The target is a 14.7 kDa ribonuclease H-like protein, or possibly one domain of it. Its binding site consists of β-strands, neighbouring loops and a few helical residues.

Target sequence: MIKLYSDAATKGNPGPTGLGWLIVAGGKQRQQSATLNRADNHHGEFAAATAAFDDLLANYGHDQVVMFYTDSRLLADAIGKGYAKHYQPELDQLLERIDALPTVVTQWVSESQNHGAHSLANQALQRLLKTEH

Starting minibinder, 72 residues: PPPGTPAFRRQAAILVAYAILLASGRATPKEARFGEEVKAKVKESDFERLQRMVRDGASLDEMEAEASRALA

Computed backbone of the complex, before any changes:
Amino acid sequence: MIKLYSDAATKGNPGPTGLGWLIVAGGKQRQQSATLNRADNHHGEFAAATAAFDDLLANYGHDQVVMFYTDSRLLADAIGKGYAKHYQPELDQLLERIDALPTVVTQWVSESQNHGAHSLANQALQRLLKTEH
Amino acid sequence: PPPGTPAFRRQAAILVAYAILLASGRATPKEARFGEEVKAKVKESDFERLQRMVRDGASLDEMEAEASRALA
């Protein structure tokens, strides 16, 4: 079983955005990040999750059982329902990745339980802000 | 599949994931299909033990170990 954590950090709303994710498998961690020049805070959460699953599929294959953790209630609920009123295109892309795996369990966690992914997202955002200035 | 193989570990992981999904009421038809296929390979009492472990907040490592014993 693989644990996957994702988070996003946005300056403003919308604004520059850092994406962070953490893959934990076999006692080892893969730490990754990316940036978007502009996203609202919810779009950032969907983008971070999509990047996380793309990275997992590329590096761990398509036969993994995944525990996915997010501190976004909107994202967790959207995955569970298969519906997102204002983010359906973003959700549909994410669900395409999720459906490429045998089983994905999505769990909402507190921000403190998602500190690793949050730190990666914030560090990516700070790097982006420094290079833009 | 023989114990210790990737395929066996995948079945144990599916069984644990299914116990968690049932506790939250969030199993999709696809997830329920995979979960029921593996659940059929264990005693009902063993799966009930996994469900109790979920409610009691057991770790994923503990639950995977129990699922592996049930499947062996």
């Amino acid at each position: 079983m693989i644990k996957l954590y994702s988070d996003a950090a946005t300056k403003g709303n919308p604004g520059p955005t850092g994406l962070g994710w953490l893959i934990v498998a076999g006692g080892k961690q893969r730490q990754q990040s990316a940036t978007l020049n502009r996203a609202d805070n919810h779009h950032g959460e969907f983008a971070a999750a999509t990047a996380a699953f793309d990275d997992l599929l590329a590096n761990y294959g398509h036969d993994q059982v995944v525990m996915f953790y997010t501190d976004s209630r909107l994202l967790a609920d959207a995955i569970g329902k298969g519906y997102a009123k204002h983010y359906q295109p973003e959700l549909d892309q994410l669900l395409e990745r999720i459906d490429a795996l045998p089983t994905v369990v999505t769990q909402w966690v507190s921000e403190s339980q998602n500190h690793g992914a949050h730190s990666l997202a914030n560090q990516a955002l700070q790097r982006l802000l420094k290079t833009e200035h | 599949p023989p114990p210790g193989t990737p395929a066996f570990r995948r079945q144990a992981a599916i069984l644990v994931a299914y116990a968690i999904l049932l506790a939250s009421g969030r199993a999709t038809p696809k997830e329920a299909r995979f979960g029921e296929e593996v659940k059929a390979k264990v005693k009902e009492s063993d799966f009930e033990r996994l469900q109790r472990m979920v409610r009691d907040g057991a770790s994923l490592d503990e639950m995977e170990a129990e699922a592996s014993r049930a499947l062996a």

All effects on binding described here, like the structures, are computed rather than measured.

At the start, binder helix 1 lays Ala13 against target Met1 and Val65, Val16 against Met1, Ile20 against Met67 and Leu21 against Val105, while Arg10 forms a salt bridge with target Asp63. In helix 2, Lys30 hydrogen-bonds to the target backbone at Asp99 and Leu101, and Phe34 rests on target Pro102. Leu60 in helix 4 meets target Met1 and Lys3. Substitutions are always in the binder, and each variant is compared with its parent, the best design so far.

What does Ala13Leu/Phe34Tyr do to the starting design?

Result: The pair is predicted to diminish binding and is not kept. Leucine adds bulk where alanine fits against target Met1 and Val65, and tyrosine adds a hydroxyl to the ring beside target Pro102. Either could disturb the fit, but the variant has no reliable modelled complex to show how.

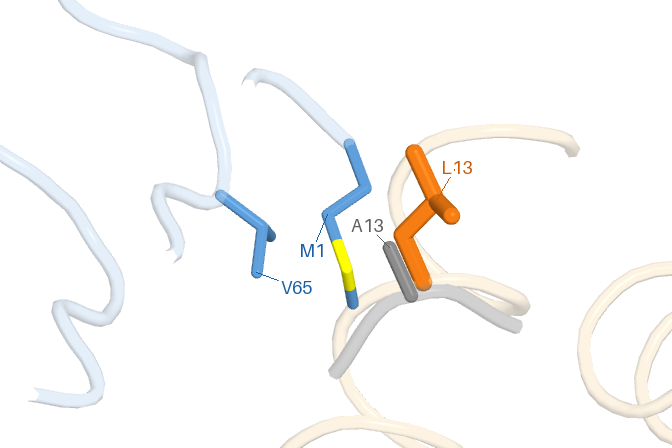
Ala13Leu beside target Met1 and Val65, with the old side chain gray, the new one orange and target residues blue. Only one of the repeated predictions is pictured each time, with dashes for its possible hydrogen bonds; only those that persist from model to model count as bonds in the text.

How does Ala13Met/Val16Leu fare?

Result: It is predicted to diminish binding, so the parent stays. Both helix 1 positions touch target Met1 in the parent, and both side chains grow. Crowding around that methionine is plausible, although the variant's placement is uncertain and neither substitution can be blamed alone.

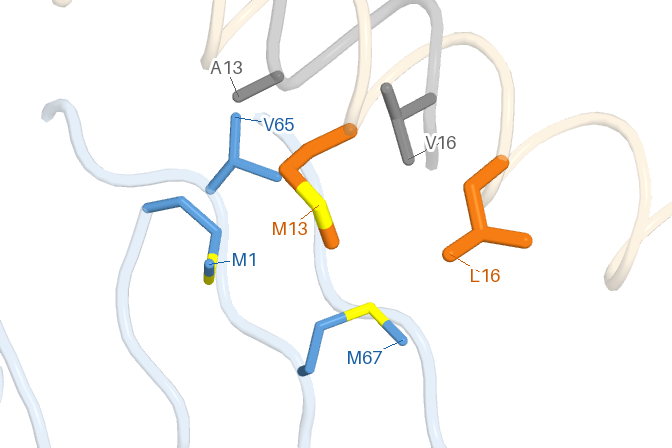
Ala13Met/Val16Leu with target Met1, Val65 and Met67.

What follows from Ala13Val/Leu60Gln?

Result: Binding is predicted to diminish, and the variant is dropped. Valine puts a branched side chain, less suited to a helix, against target Met1 and Val65, while glutamine makes the helix 4 contact with Met1 polar. No dependable binding arrangement emerges. These first variants together suggest that position 13 has little spare room, though each carries a second substitution.

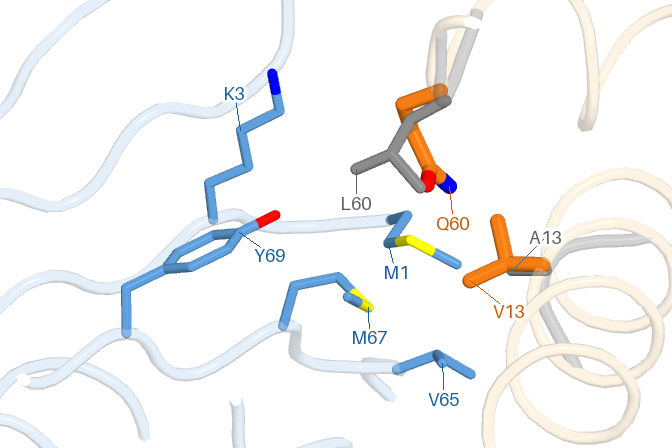
Ala13Val/Leu60Gln laid onto the parent's pose, with target Met1, Lys3, Val65, Met67 and Tyr69.

What is the effect of Lys30Ile?

Result: This substitution is predicted to diminish binding, and lysine stays. In the parent its amino group reaches from helix 2 to the backbone of target Asp99 and Leu101. Isoleucine's side chain cannot donate hydrogen bonds, which probably explains why the binder no longer settles into a clear position.

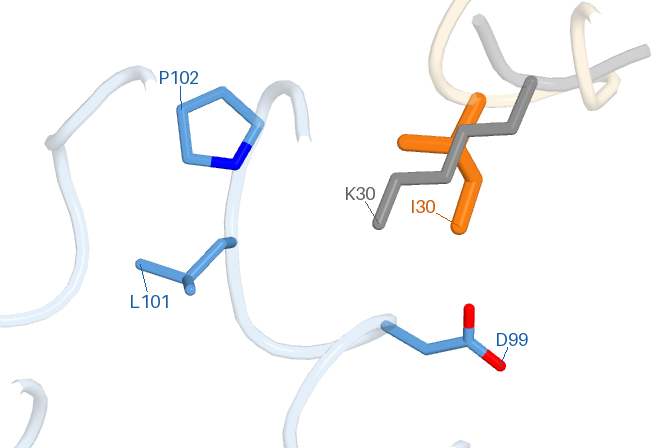
Lys30Ile with target Asp99, Leu101 and Pro102.

How does Lys30Asp/Leu60Phe compare with the parent?

Result: It is predicted to diminish binding and is set aside. Aspartate is short and negative, a poor partner for the target backbone carbonyls that lysine can reach. Phenylalanine also brings a rigid ring to the position facing target Met1 and Lys3. The modelled complex is too uncertain to show the part each plays.

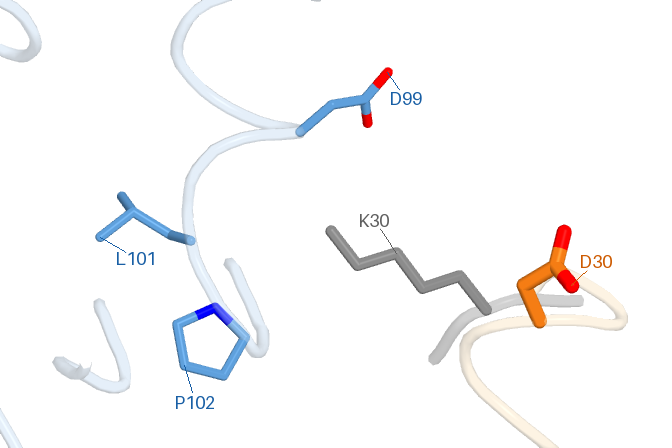
Lys30Asp laid onto the parent's pose, with target Asp99, Leu101 and Pro102.

What happens with Phe34Leu?

Result: It is predicted to boost binding greatly, and this variant becomes the parent. Leucine sits against target Pro102 just as phenylalanine does, so the smaller aliphatic side chain may simply let helix 2 seat better on that loop. Elsewhere, binder Arg26 is no longer close to target Arg73, which may relieve repulsion between their positive charges.

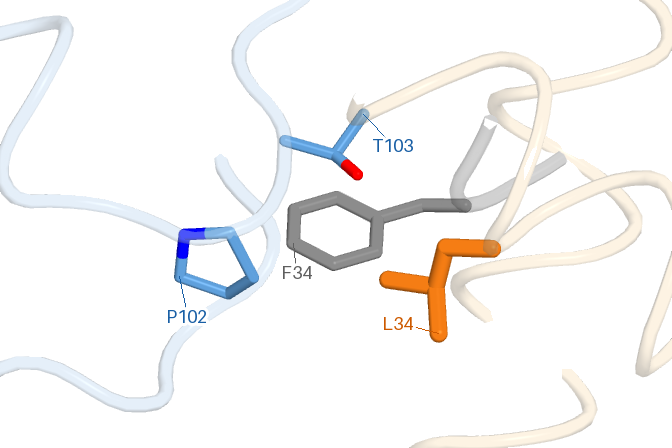
Phe34Leu with target Pro102 and Thr103.

With Leu34 in place, what does Val16Gly do?

Result: Predicted binding diminishes sharply, so valine is retained. Glycine loses the contact with target Met1 and makes no lasting one in its place, and binder Ile20, a turn along the helix, loses touch with target Met67. Removing the side chain probably leaves a hydrophobic gap, and glycine's flexibility may also loosen helix 1.

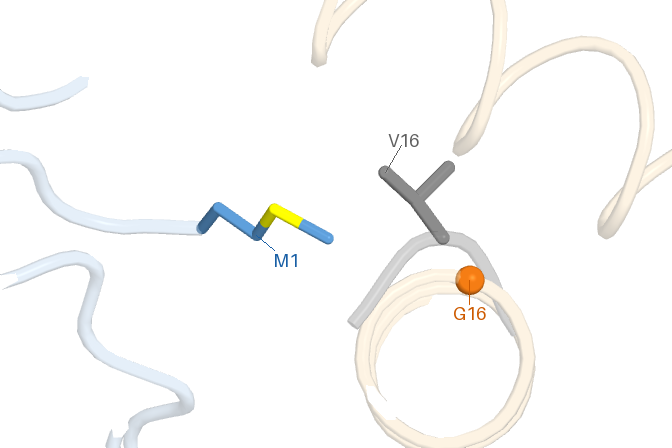
Val16Gly with target Met1.

Where does Arg10Leu/Leu60Val rank?

Result: The pair is predicted to boost binding, and both substitutions are carried forward. Position 10 trades its salt bridge with target Asp63 for packing against Asp63 and Gln64. At position 60, where the parent's leucine touches target Met1, Lys3 and Met67, valine keeps just the methionines, which suit its nonpolar side chain. Binder Ala17 also gains contact with target Thr103. Helix 1 may be seated more closely, but neither substitution can take the credit alone.

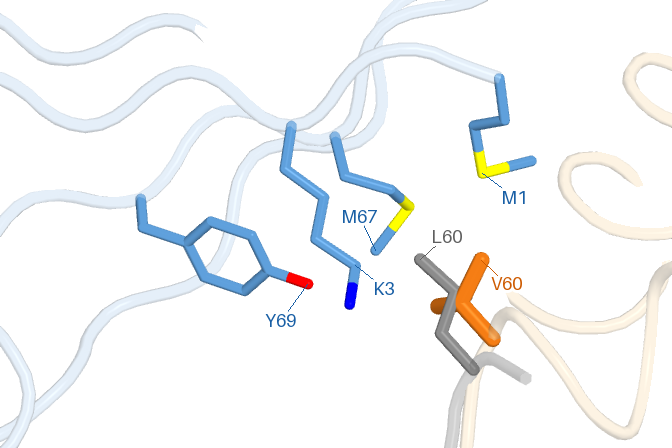
Leu60Val with target Met1, Lys3, Met67 and Tyr69.

What comes of Ile14Leu/Ser24Gln?

Result: Together they are predicted to boost binding, giving a new parent. In helix 1, isoleucine only grazes target Val65, whereas leucine lies properly against it. Serine has no consistent partner, whereas the longer glutamine hydrogen-bonds to the backbone of target Thr106. Either gain, or both, could outweigh the lost contact between binder Leu10 and target Gln64.

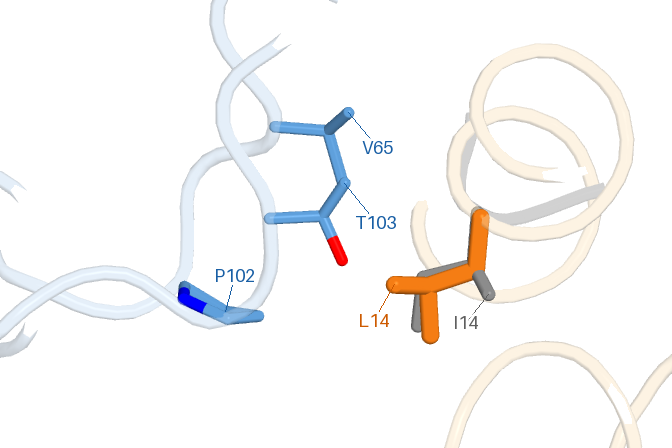
Ile14Leu with target Val65, Pro102 and Thr103.

How does this parent respond to Ala17Ile?

Result: The substitution is predicted to diminish binding greatly and is not kept. Alanine lies in the middle of helix 1's binding face, against target Thr103, and with isoleucine there the binder cannot be placed reliably. A space that fits a methyl group probably cannot take a large branched side chain without pushing the helix away.

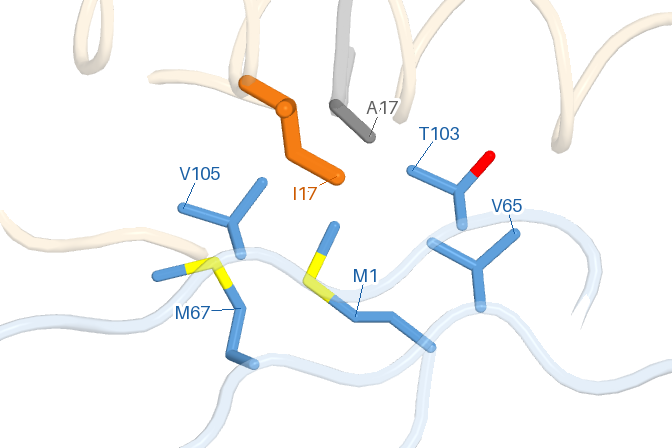
Ala17Ile with target Met1, Val65, Met67, Thr103 and Val105.

What is the outcome of Glu31Gln?

Result: Predicted binding is about the same, and the parent keeps glutamate. Either residue at this helix 2 position leans on target Thr103 and hydrogen-bonds to the backbone of target Val104. The two are similar in shape and both can accept a hydrogen bond, so the negative charge appears dispensable.

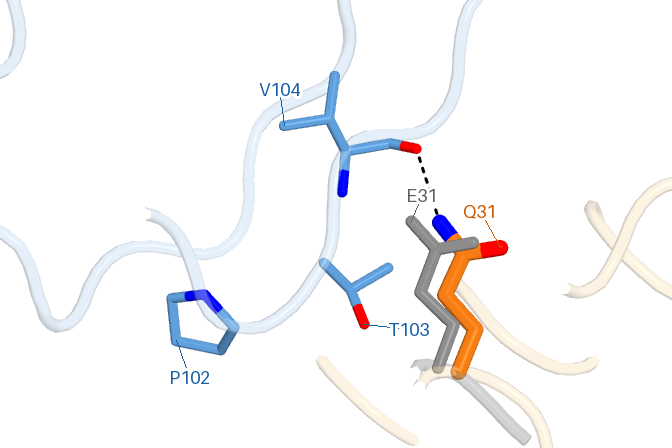
Glu31Gln with target Pro102, Thr103 and Val104.

How does Leu14Tyr fare?

Result: Tyrosine is predicted to diminish binding, so leucine stays. The ring keeps the contact with target Val65 and also reaches target Pro102 and Thr103, so the contacts alone do not explain the loss. Touching more of the target does not necessarily mean fitting it better.

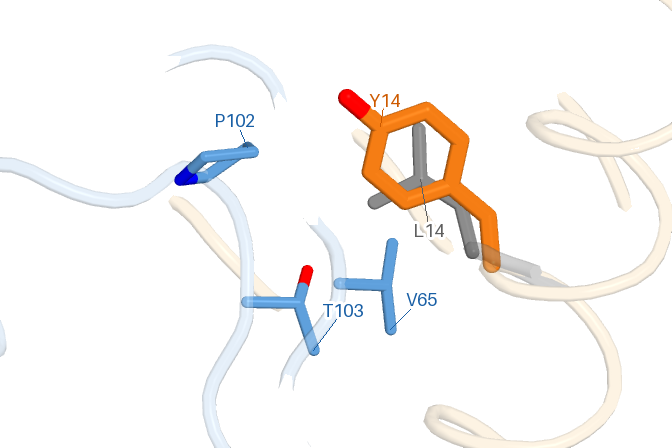
Leu14Tyr with target Val65, Pro102 and Thr103.

What does Leu21Phe/Glu64Leu do?

Result: This variant is predicted to diminish binding markedly and is discarded. In the parent, Leu21 rests on target Val105, and Glu64 in helix 4 hydrogen-bonds to the backbone of target Met1. The variant yields no trustworthy complex. On this evidence alone, the cause could be the bulky ring, the missing hydrogen-bonding group or both.

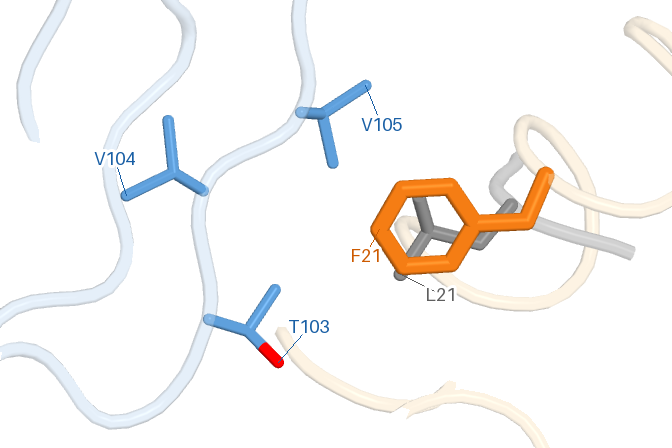
Leu21Phe with target Thr103, Val104 and Val105.

And what does Glu64Leu do on its own?

Result: It leaves predicted binding essentially unchanged and is not adopted. Leucine replaces the hydrogen bond to target Met1 with nonpolar packing against the same residue, apparently an even trade. This points to Leu21Phe as the likely source of the previous variant's loss.

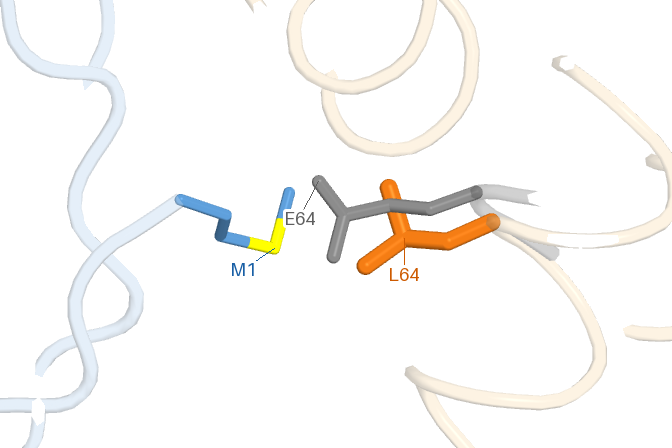
Glu64Leu with target Met1.

How does Leu21Ile compare with the parent?

Result: It is predicted to diminish binding, and leucine is retained. Isoleucine still meets target Val105, but binder Glu31 loses its packing against target Thr103. The two side chains are equal in size, so branching nearer the backbone may shift how the helices lie on the strand.

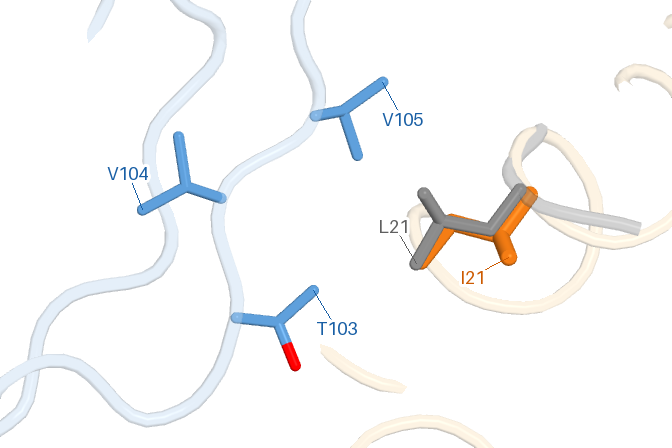
Leu21Ile with target Thr103, Val104 and Val105.

What follows from Ile20Gln/Lys30Ser?

Result: Binding is predicted to diminish steeply, so the parent stands. Glutamine puts a polar amide where isoleucine covers target Met67 and Val105. Serine is probably too short to reproduce lysine's hydrogen bonds to target Asp99 and Leu101 or its contact with Pro102. Both could contribute, and the variant's bound geometry remains unresolved.

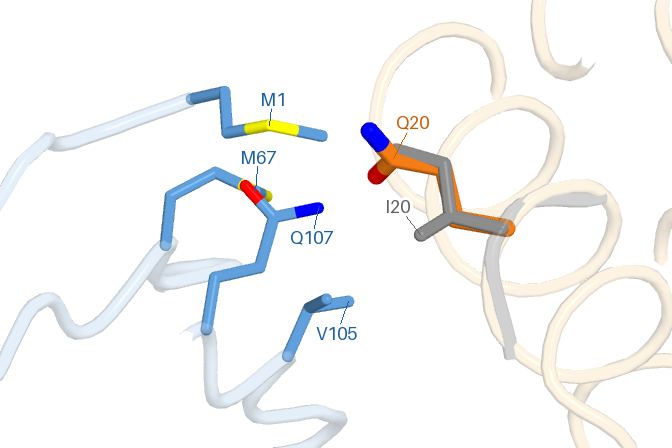
Ile20Gln laid onto the parent's pose, with target Met1, Met67, Val105 and Gln107.

What happens with Leu21Met/Glu64Arg?

Result: The pair is predicted to diminish binding greatly and is not kept. Flexible methionine may cover target Val105 less snugly than leucine, while arginine reverses the charge of the residue that hydrogen-bonds to the backbone of target Met1. With no convincing model of the complex and neither substitution tried alone, the cause stays open.

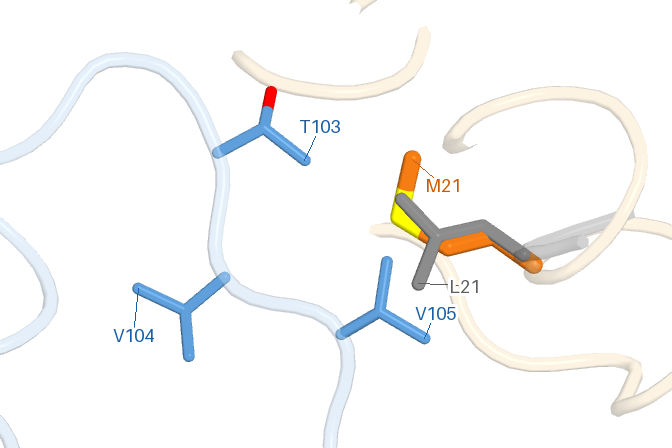
Leu21Met with target Thr103, Val104 and Val105.

The best design overall carries Arg10Leu/Ile14Leu/Ser24Gln/Phe34Leu/Leu60Val, a combination predicted to boost binding greatly over the start. Its interface is modelled with confidence.

Final sequence: PPPGTPAFRLQAALLVAYAILLAQGRATPKEARLGEEVKAKVKESDFERLQRMVRDGASVDEMEAEASRALA

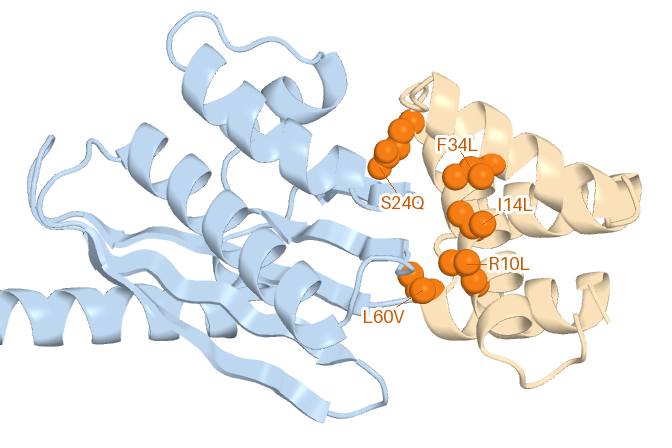
The whole final complex, with the target pale blue, the binder pale orange and the side chains that differ from the start as orange spheres.

The predictions favor a closely fitted aliphatic face on binder helix 1, laid across target Met1, Val65, Met67, Thr103 and Val105. That face calls for alanine at 17 and probably at 13, leucine at 14 and 21, valine at 16 and a hydrophobe such as isoleucine at 20. Beside it, Leu34 suits target Pro102 much better than phenylalanine does. Val60, against the target's methionines, is favored in combination with Leu10, though Leu10 has no steady contact in the final complex.

Around this core, the predictions favor polar side chains long enough to reach the target's backbone: Lys30 to Asp99 and Leu101, glutamate or glutamine at 31 to Val104, and Gln24, introduced together with Leu14, to Thr106. Binder position 64 accepts glutamate or leucine. The predictions argue against extra bulk at the two alanines, aromatic rings at 14, 21 and 34, isoleucine at 21, glycine at 16, and replacements for Lys30 that cannot reach and donate to the target's backbone.